Mutating an antibody against a Heimdallarchaeum NIPSNAP protein

The target was a NIPSNAP domain-containing protein from Heimdallarchaeum, possibly a single domain of it.

Target sequence: MSKKPGIYYIVMFDWPEEVSSELSKKVREFHELVEKALWIREIVAASGGIGIGATSIWLFWLQDYTDLNKLLRSEEEISKFYHEWTKEMQNVETMVREEVIFV

Starting antibody Fv, with heavy chain (HC) and light chain (LC) each numbered sequentially: VH: EVQLVESGGGLVQPGGSLRLSCAASGYTFPIKFMNWVRQAPGKGLEWVGDIRFSSGTANYNQNFKDRFTISRDKSKNTAYLQMNSLRAEDTAVYYCARPSQERRYSLAFAYWGQGTLVTVSS VL: DIQMTQSPSSLSASVGDRVTITCRASESISSGPLSNLNWFQQKPGKAPKLLIYSASSLQSGVPSRFSGSGSGTDFTLTISSLQPEDFATYYCHQDKLKTSAFGQGTKVEIK

A model of the two together, with the target as the first chain:
Amino acid sequence: MSKKPGIYYIVMFDWPEEVSSELSKKVREFHELVEKALWIREIVAASGGIGIGATSIWLFWLQDYTDLNKLLRSEEEISKFYHEWTKEMQNVETMVREEVIFV
Amino acid sequence: EVQLVESGGGLVQPGGSLRLSCAASGYTFPIKFMNWVRQAPGKGLEWVGDIRFSSGTANYNQNFKDRFTISRDKSKNTAYLQMNSLRAEDTAVYYCARPSQERRYSLAFAYWGQGTLVTVSS
Amino acid sequence: DIQMTQSPSSLSASVGDRVTITCRASESISSGPLSNLNWFQQKPGKAPKLLIYSASSLQSGVPSRFSGSGSGTDFTLTISSLQPEDFATYYCHQDKLKTSAFGQGTKVEIK
């Protein structure tokens, strides 16, 4: 079976200085929505570590730009949670990269 | 169409080992999660564990964690259940199952294999 | 681990009856907008069949006489008018992330 290449949507950000229990709960709820949205192939979330720049990264592995629109511009719950999440975070930068498949 | 086919069941003695396979086909994008579920004769359904295909990270029903290992081969779209130190109570039909590709936010198992019988007896 | 308890363990009913099966989780299985409960039907010798997902959503191809309700810890499967093909065993199932558990099952038999 051949694999179809996908796209990676990358969100880099910093947590706000004060993280309430309410914000933490909302972020966990967003994460569960993402994991249960099976058209999202994978999420990789990382934070901290060594280096200069944003302290946190969430990478969404999607099939194509149609799926990116579901995340960014749909009436579904996941899109509403996404925008609430990015509004609460600081220094948000986003990018898209196309998957490279090595044979 | 989505198909799941288990294989590797059979008769094994107590204390023995067996590896089951679940081959998946007919999907339009990569498998995200695959699950193993078993059913002893005359008994209910029991979740064994799951695996995230991308990372190979598995989660287990606590009752099986030390004896059973779930793995996968991404290139073959196949999940495996390695069972060690088998006991008579492990006799069951073993199913693999996966969630639907629908936009609903659910891991409910929409697709099931036919099951493979494992019999543990002397 | 989350314990799932079904009631009753078995019941007898006639064609046309309204049937209600309950499922209780040992802790809340709701998460934000998610109700992490599913219902399955199983006939002897067959793999389970998904009926209801997310507590109340009807799976494609399942007759509308099946419905689900509930939230938090208490959930109900209802068959509004039992048909001959509905005599089977029914399982609730919770699918919170990283965990999964089935209820013990409810056998629906011909009266």
């Amino acid at each position: 079976m051949s694999k179809k290449p996908g796209i990676y949507y990358i969100v880099m950000f910093d947590w706000p200085e004060e993280v309430s229990s309410e914000l933490s709960k909302k972020v966990r709820e967003f994460h569960e929505l993402v994991e249960k949205a099976l058209w999202i192939r994978e999420i990789v979330a990382a934070s901290g570590g060594i280096g200069i720049g944003a302290t946190s990264i969430w990478l969404f592995w999607l099939q194509d730009y149609t799926d990116l629109n579901k995340l960014l511009r749909s009436e579904e719950e996941i899109s509403k949670f996404y925008h609430e999440w990015t509004k609460e975070m600081q220094n948000v930068e986003t990018m898209v990269r196309e998957e490279v498949i090595f044979v | 169409e989505v198909q799941l086919v288990e294989s590797g069941g059979g008769l094994v003695q107590p204390g023995g080992s067996l590896r089951l396979s679940c081959a998946a086909s007919g999907y339009t994008f990569p498998i995200k999660f695959m699950n193993w579920v078993r059913q002893a004769p005359g008994k209910g359904l029991e979740w064994v564990g799951d695996i995230r295909f991308s990372s190979g990270t598995a989660n287990y029903n606590q009752n099986f964690k030390d004896r059973f290992t779930i793995s996968r081969d991404k290139s073959k779209n196949t999940a495996y259940l390695q069972m060690n130190s088998l006991r008579a109570e492990d006799t069951a039909v073993y199913y693999c199952a996966r969630p639907s590709q629908e936009r609903r936010y659910s891991l409910a198992f929409a697709y099931w294999g036919q099951g493979t019988l494992v019999t543990v007896s002397s | 681990d989350i314990q799932m308890t079904q009631s009753p363990s078995s019941l007898s009913a006639s064609v046309g009856d309204r049937v209600t099966i309950t499922c209780r989780a040992s802790e809340s299985i709701s998460s934000g907008p998610l109700s992490n409960l599913n219902w399955f039907q199983q006939k002897p010798g067959k793999a389970p069949k998904l009926l209801i997902y997310s507590a109340s959503s009807l799976q494609s191809g399942v007759p509308s006489r099946f419905s689900g309700s509930g939230s938090g810890t208490d959930f109900t499967l209802t068959i509004s008018s039992l048909q001959p093909e509905d005599f089977a065993t029914y399982y609730c199932h919770q699918d919170k992330l990283k965990t999964s558990a089935f209820g013990q099952g409810t056998k629906v038999e011909i009266k």

All structures and effects on binding described here were computed by modelling the interface, and none was measured.

The first trial put serine in place of HC Arg103 and leucine in place of HC Tyr105, both in CDR-H3. The arginine only grazed target Glu76, while the tyrosine lay against target Leu33, Ala37 and Ile78 and hydrogen-bonded to Glu76 and the Ile78 backbone. Predicted binding was about the same, so the starting design remained the template, the best design so far. The leucine kept only target Ala37, and elsewhere LC Leu34 gained contact with target Lys36 while LC Asn36 lost its bond to target Glu32. The contacts do not explain why losing so much cost so little.

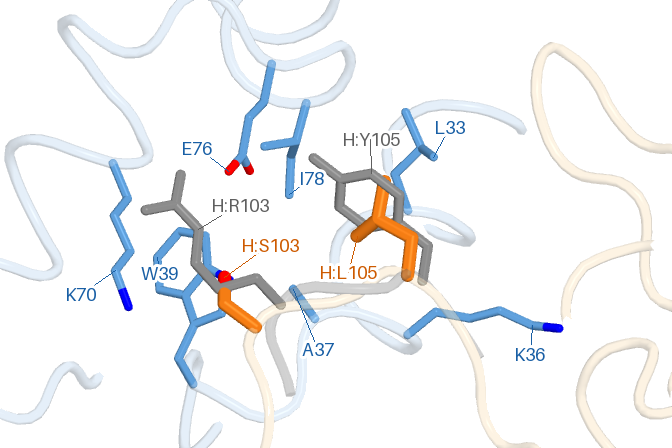
HC Leu105 and Ser103 near target Leu33, Ala37, Glu76 and Ile78, with old side chains gray, new ones orange and target residues blue. Only one of the repeated predictions is pictured each time, with dashes for its possible hydrogen bonds; the text follows the consensus of the predictions, so the two can differ.

Next, in CDR-L1, came serine in place of LC Gly32 and aspartate in place of LC Leu34. The glycine's backbone hydrogen-bonded to target Glu29, and the leucine rested on target Glu32 and Leu33. This variant was predicted to bind far worse and could not be placed reliably on the target. Aspartate would bring a negative charge up to a glutamate and a hydrophobic side chain, a plausible cause, though the loop may also have needed glycine's flexibility.

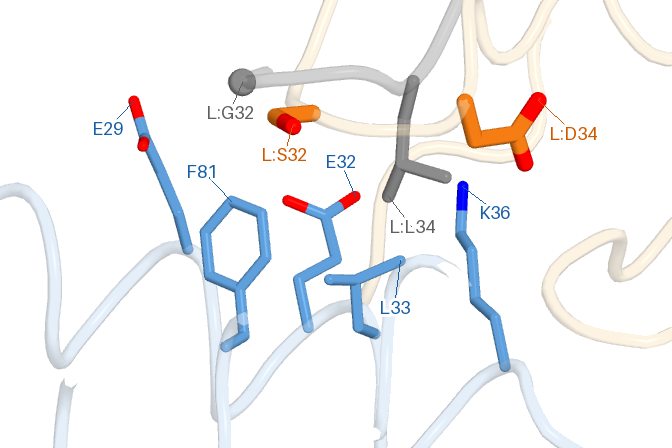
LC Asp34 and Ser32, overlaid on the template's pose, near target Glu29, Glu32 and Leu33.

The third trial used glutamine in place of HC Pro30, a CDR-H1 residue that touched target Arg41. The prediction hardly moved, and the template stayed. Glutamine leaned on target Lys3 instead, apparently trading one peripheral contact for another.

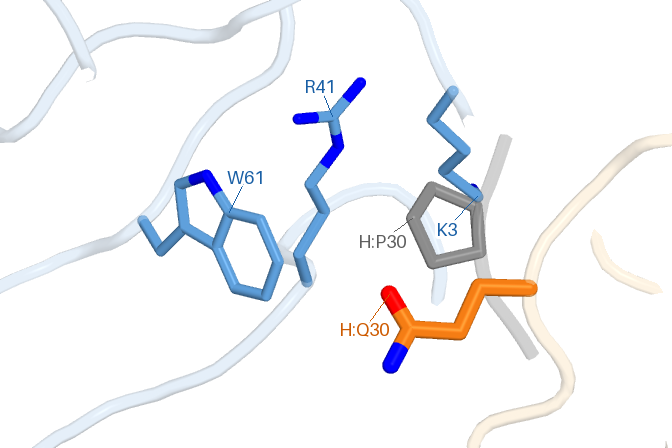
HC Gln30 with target Lys3, Arg41 and Trp61.

The fourth trial combined methionine in place of HC Phe33, tryptophan in place of HC Tyr105 and glutamate in place of LC Asp95. The phenylalanine, in CDR-H1, brushed target Glu35 and Leu38, and the tyrosine sat among target Leu33, Ala37, Glu76 and Ile78. The aspartate, in CDR-L3, held target Lys36 by a salt bridge and a backbone hydrogen bond. Far worse binding was predicted, with no dependable binding geometry. Tryptophan may have been too bulky, or glutamate too long for the lysine, but the effects could not be separated.

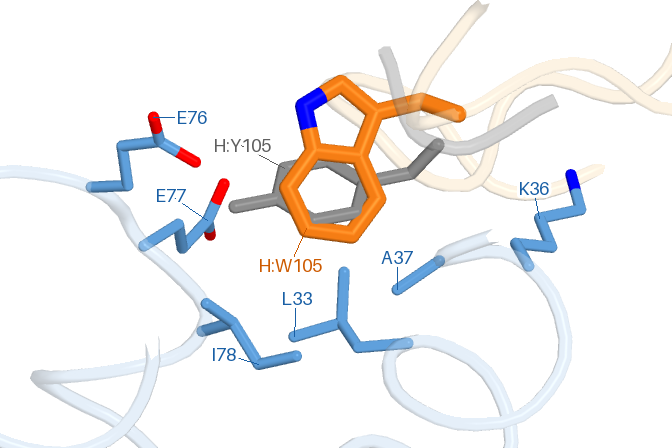
HC Trp105 with target Leu33, Ala37, Glu76 and Ile78.

The fifth trial had only glutamine in place of HC Leu107, which lay along target Lys36 from CDR-H3. It was predicted to bind worse, and its position on the target became uncertain. A lysine has a long hydrocarbon stem beneath its charged tip, and leucine probably covered that stem better than a polar amide could.

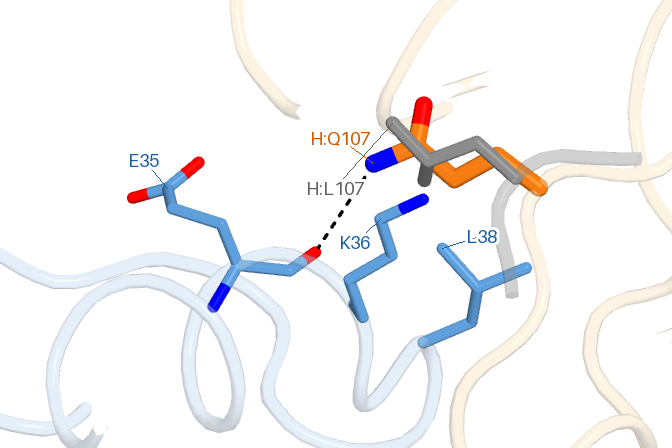
HC Gln107 with target Glu35, Lys36 and Leu38.

The sixth trial brought lysine in place of HC Arg52, tyrosine in place of HC Arg104 and alanine in place of LC Leu97. Arg52, in CDR-H2, formed a salt bridge with target Glu35, and Arg104, in CDR-H3, just reached target Lys36. Leu97, in CDR-L3, rested against target Glu32 and Glu35. The combination was predicted to bind worse. The lysine bridged target Glu35 and Glu42, and the tyrosine met target Trp39 and Glu76 and bonded backbone to backbone with Ala37. Alanine, however, made no lasting contact, and the loss of leucine's packing may have outweighed those gains.

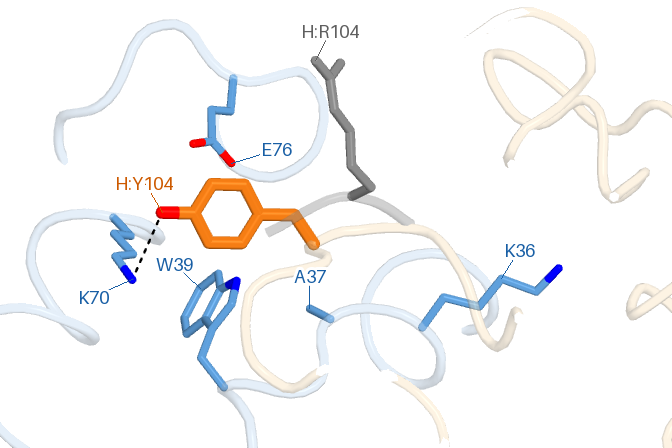
HC Tyr104 with target Ala37, Trp39 and Glu76.

With asparagine in place of HC Phe29, the seventh trial changed a CDR-H1 residue that skimmed target Leu38 and Gln63. Predicted binding was essentially unchanged, and the mutation was not kept. Asparagine made similarly faint contact with target Arg41 and Gln63, suggesting that this position contributed little.

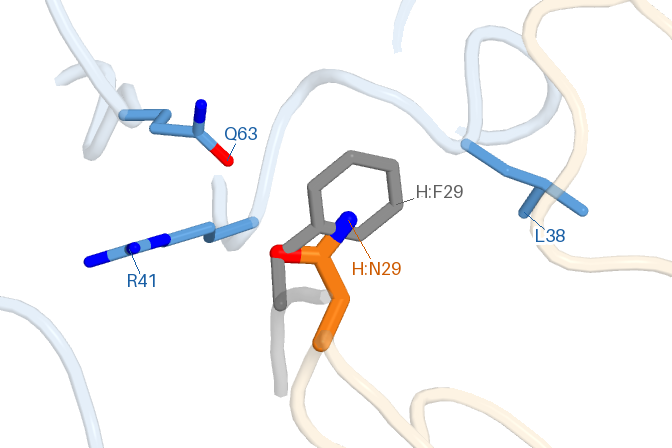
HC Asn29 with target Leu38, Arg41 and Gln63.

The eighth trial set methionine in place of HC Arg104, asparagine in place of HC Tyr105 and arginine in place of LC Ser31. Arg104 had its slight contact with target Lys36, Tyr105 spanned target Leu33, Ala37, Glu76 and Ile78, and Ser31, in CDR-L1, hydrogen-bonded to target Glu32. The variant was predicted to bind far worse, and no trustworthy complex emerged. Asparagine lacks the hydrophobic surface that tyrosine and leucine share, and arginine may have crowded the serine's site despite its complementary charge. Any of the mutations could have been responsible.

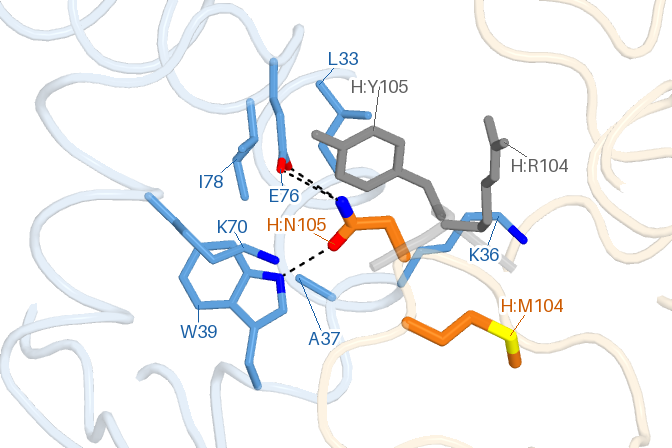
HC Asn105 and Met104 near target Leu33, Lys36, Ala37 and Ile78.

In the ninth trial there was arginine in place of HC Tyr27, serine in place of HC Arg103 and proline in place of HC Leu107. Tyr27, in CDR-H1, and Arg103 lightly touched target Met1 and Glu76 respectively, while Leu107 covered target Lys36. Binding was predicted to be worse, and the arrangement was left in doubt. Since the serine had been tolerated in the first trial, proline was the likelier culprit, as it shortens the side chain and constrains the loop.

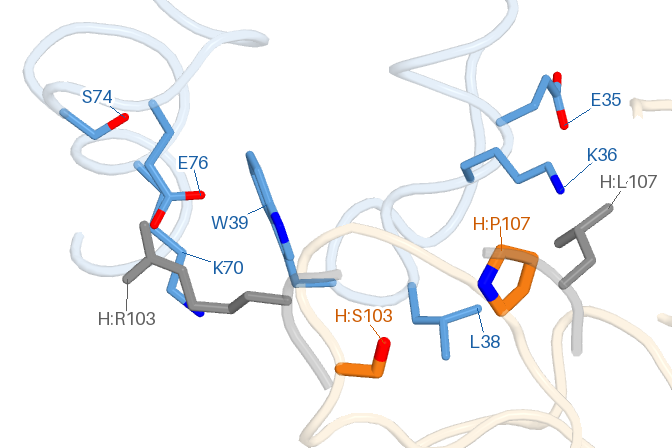
HC Pro107 and Ser103 near target Lys36, Leu38 and Glu76.

The tenth trial paired leucine in place of LC Pro33 with tyrosine in place of LC Asp95. The proline, in CDR-L1, nestled against target Leu33, Glu77 and Phe81, and the aspartate paired with target Lys36. The pair was predicted to bind far worse, with no reliable placement. Tyrosine cannot form the salt bridge, and leucine lacks the ring that may have set the loop's shape, so either could have done the damage.

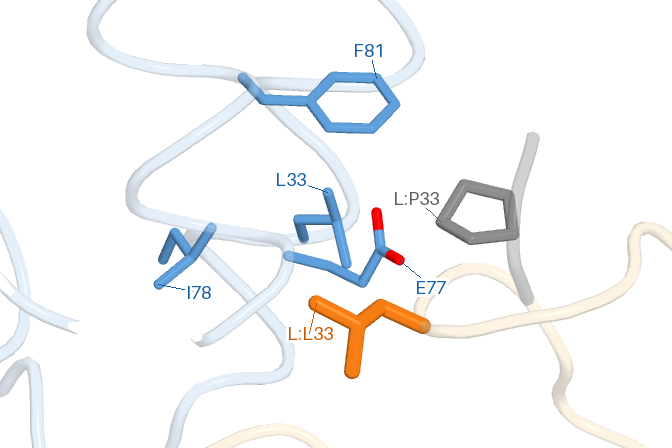
LC Leu33, overlaid on the template's pose, with target Leu33, Glu77 and Phe81.

The eleventh trial introduced tyrosine in place of HC Leu107 and glutamate in place of LC Asn36. Both old residues met target Lys36, the leucine by packing and the CDR-L1 asparagine by a hydrogen bond, and the asparagine also bonded to target Glu32. The prediction was for far worse binding, without a settled orientation. Glutamate might attract the lysine but would repel target Glu32, and tyrosine may not have fitted the leucine's space.

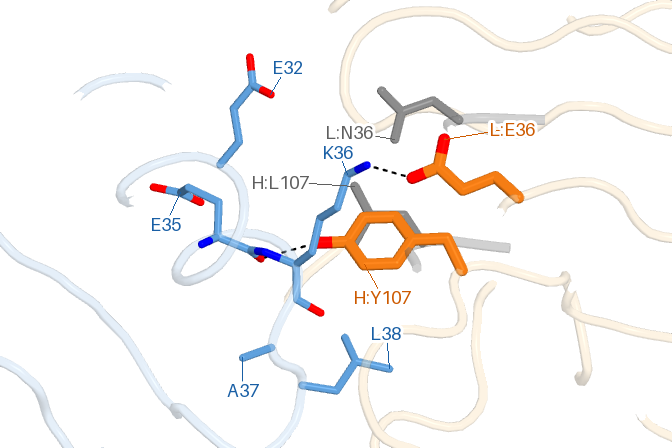
HC Tyr107 and LC Glu36 near target Glu32, Glu35 and Lys36.

The twelfth trial put lysine in place of HC Arg52 and aspartate in place of HC Ser54, both in CDR-H2. The arginine paired with target Glu35, and the serine hydrogen-bonded to target Glu42. This design was predicted to bind better and became the template. Lysine formed salt bridges with both glutamates and lay against Glu42, while aspartate settled against target Arg41 and Trp61. Each charge now sat near its opposite, which probably helped. The lysine had made the same bridges in the sixth trial's poorer design, however, so it could not be credited alone.

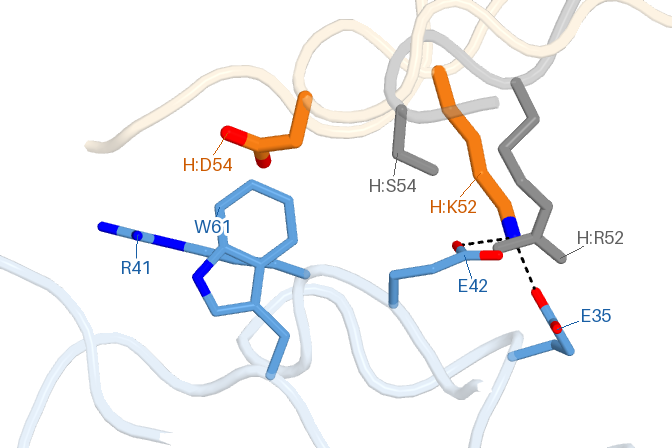
HC Lys52 and Asp54 with target Glu35, Arg41, Glu42 and Trp61.

The thirteenth trial placed glutamate in place of HC Arg103, which had no persistent target contact in the new template. Better binding was predicted, and the mutation was carried forward. The glutamate made no persistent contact either, and HC Phe33 lost its packing against target Leu38, so the contacts did not explain the gain.

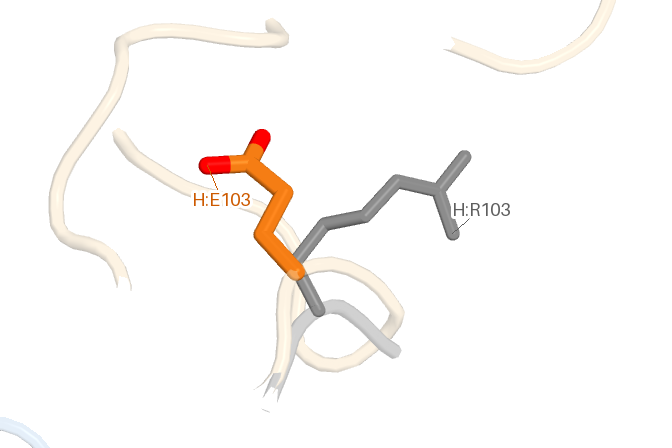
HC Glu103, with no target residue close enough to be drawn.

The fourteenth trial combined asparagine in place of HC Pro30, tyrosine in place of HC Lys52 and methionine in place of LC Pro33. HC Pro30 now only grazed target Gln63, Lys52 bridged target Glu35 and Glu42, and LC Pro33 sat against target Leu33, Glu77 and Phe81. The variant was predicted to bind far worse and could not be positioned with confidence. Position 30 had already tolerated an amide, so the lost positive charge or the lost LC proline was the more probable cause.

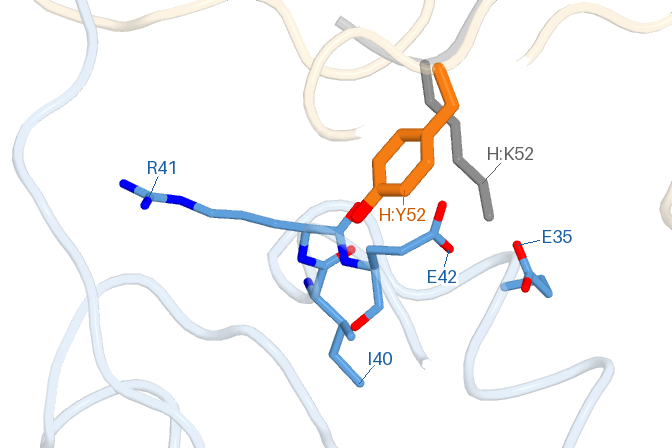
HC Tyr52, overlaid on the template's pose, with target Glu35, Arg41 and Glu42.

The fifteenth trial used glycine in place of HC Pro30, tyrosine in place of HC Phe33 and leucine in place of HC Phe109. Pro30 brushed target Gln63, Phe33 brushed target Glu35 and Leu38, and Phe109, in CDR-H3, had no consistent target contact. The design was predicted to bind better, and all three mutations were kept. Tyrosine hydrogen-bonded to both the side chain and the backbone of target Glu35. The glycine and leucine stayed clear of the target, and HC Pro99 lost contact with target Leu38. The added hydroxyl was the most visible explanation, although it was never tested alone.

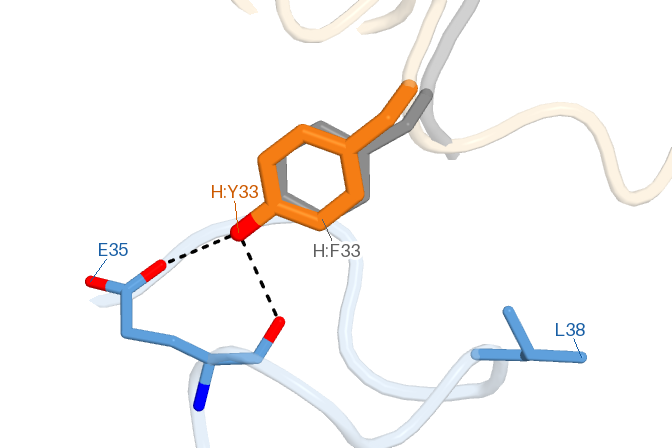
HC Tyr33 with target Glu35 and Leu38.

This last template was the best overall, predicted to bind far better than the starting design and with a confidently modelled interface. It carried HC Gly30, Tyr33, Lys52, Asp54, Glu103 and Leu109, with the LC unchanged. In this complex HC Asp54 also formed a salt bridge with target Lys3, and HC Glu103 reached target Ala37 and Leu38, hydrogen-bonding to the Leu38 backbone.

Final sequence: VH: EVQLVESGGGLVQPGGSLRLSCAASGYTFGIKYMNWVRQAPGKGLEWVGDIKFDSGTANYNQNFKDRFTISRDKSKNTAYLQMNSLRAEDTAVYYCARPSQEERYSLALAYWGQGTLVTVSS VL: DIQMTQSPSSLSASVGDRVTITCRASESISSGPLSNLNWFQQKPGKAPKLLIYSASSLQSGVPSRFSGSGSGTDFTLTISSLQPEDFATYYCHQDKLKTSAFGQGTKVEIK

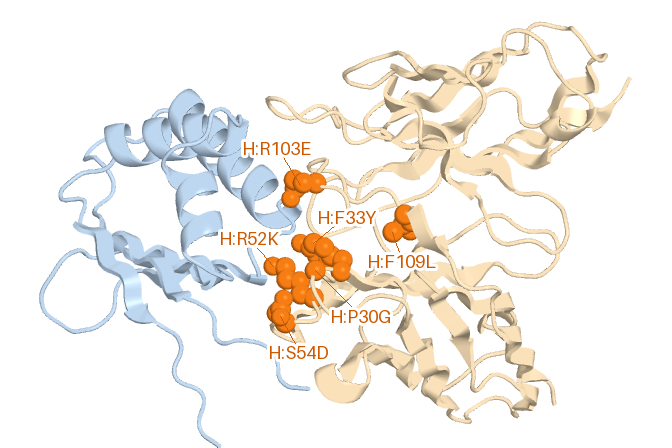
The whole final complex, with the target pale blue, the binder pale orange and side chains that differ from the start as orange spheres.

The predictions favored a binder that gripped the target's helical stretch from Glu29 to Lys36 and reached the neighboring strand at Arg41 and Glu42. Around target Lys36, they favored leucine at HC 107 for packing, aspartate at LC 95 for charge and asparagine at LC 36 for hydrogen bonding. Target Glu35 and Glu42 suited lysine at HC 52, supported by a tyrosine hydroxyl at HC 33 and by hydrogen bonds to Glu42 from HC Ser55 and Thr57. Aspartate at HC 54 suited the nearby target Arg41 and Lys3. HC Lys32, never mutated, bonded to the target backbone between Val34 and Ile40, and glutamate was preferred to arginine at HC 103.

The target's hydrophobic surface at Leu33, Ala37, Ile78 and Phe81 was met by LC Pro33, LC Leu34 and HC Tyr105, with leucine tolerated at that last position, while LC Leu97 covered target Glu32 and Glu35. HC 29 and 30 were permissive. The predictions argued against replacing HC Leu107 with a polar residue and, less certainly because the mutations came in groups, against placing acids beside target Glu32, removing the positive charge at HC 52, shrinking LC Leu97 or altering LC Pro33 and Asp95.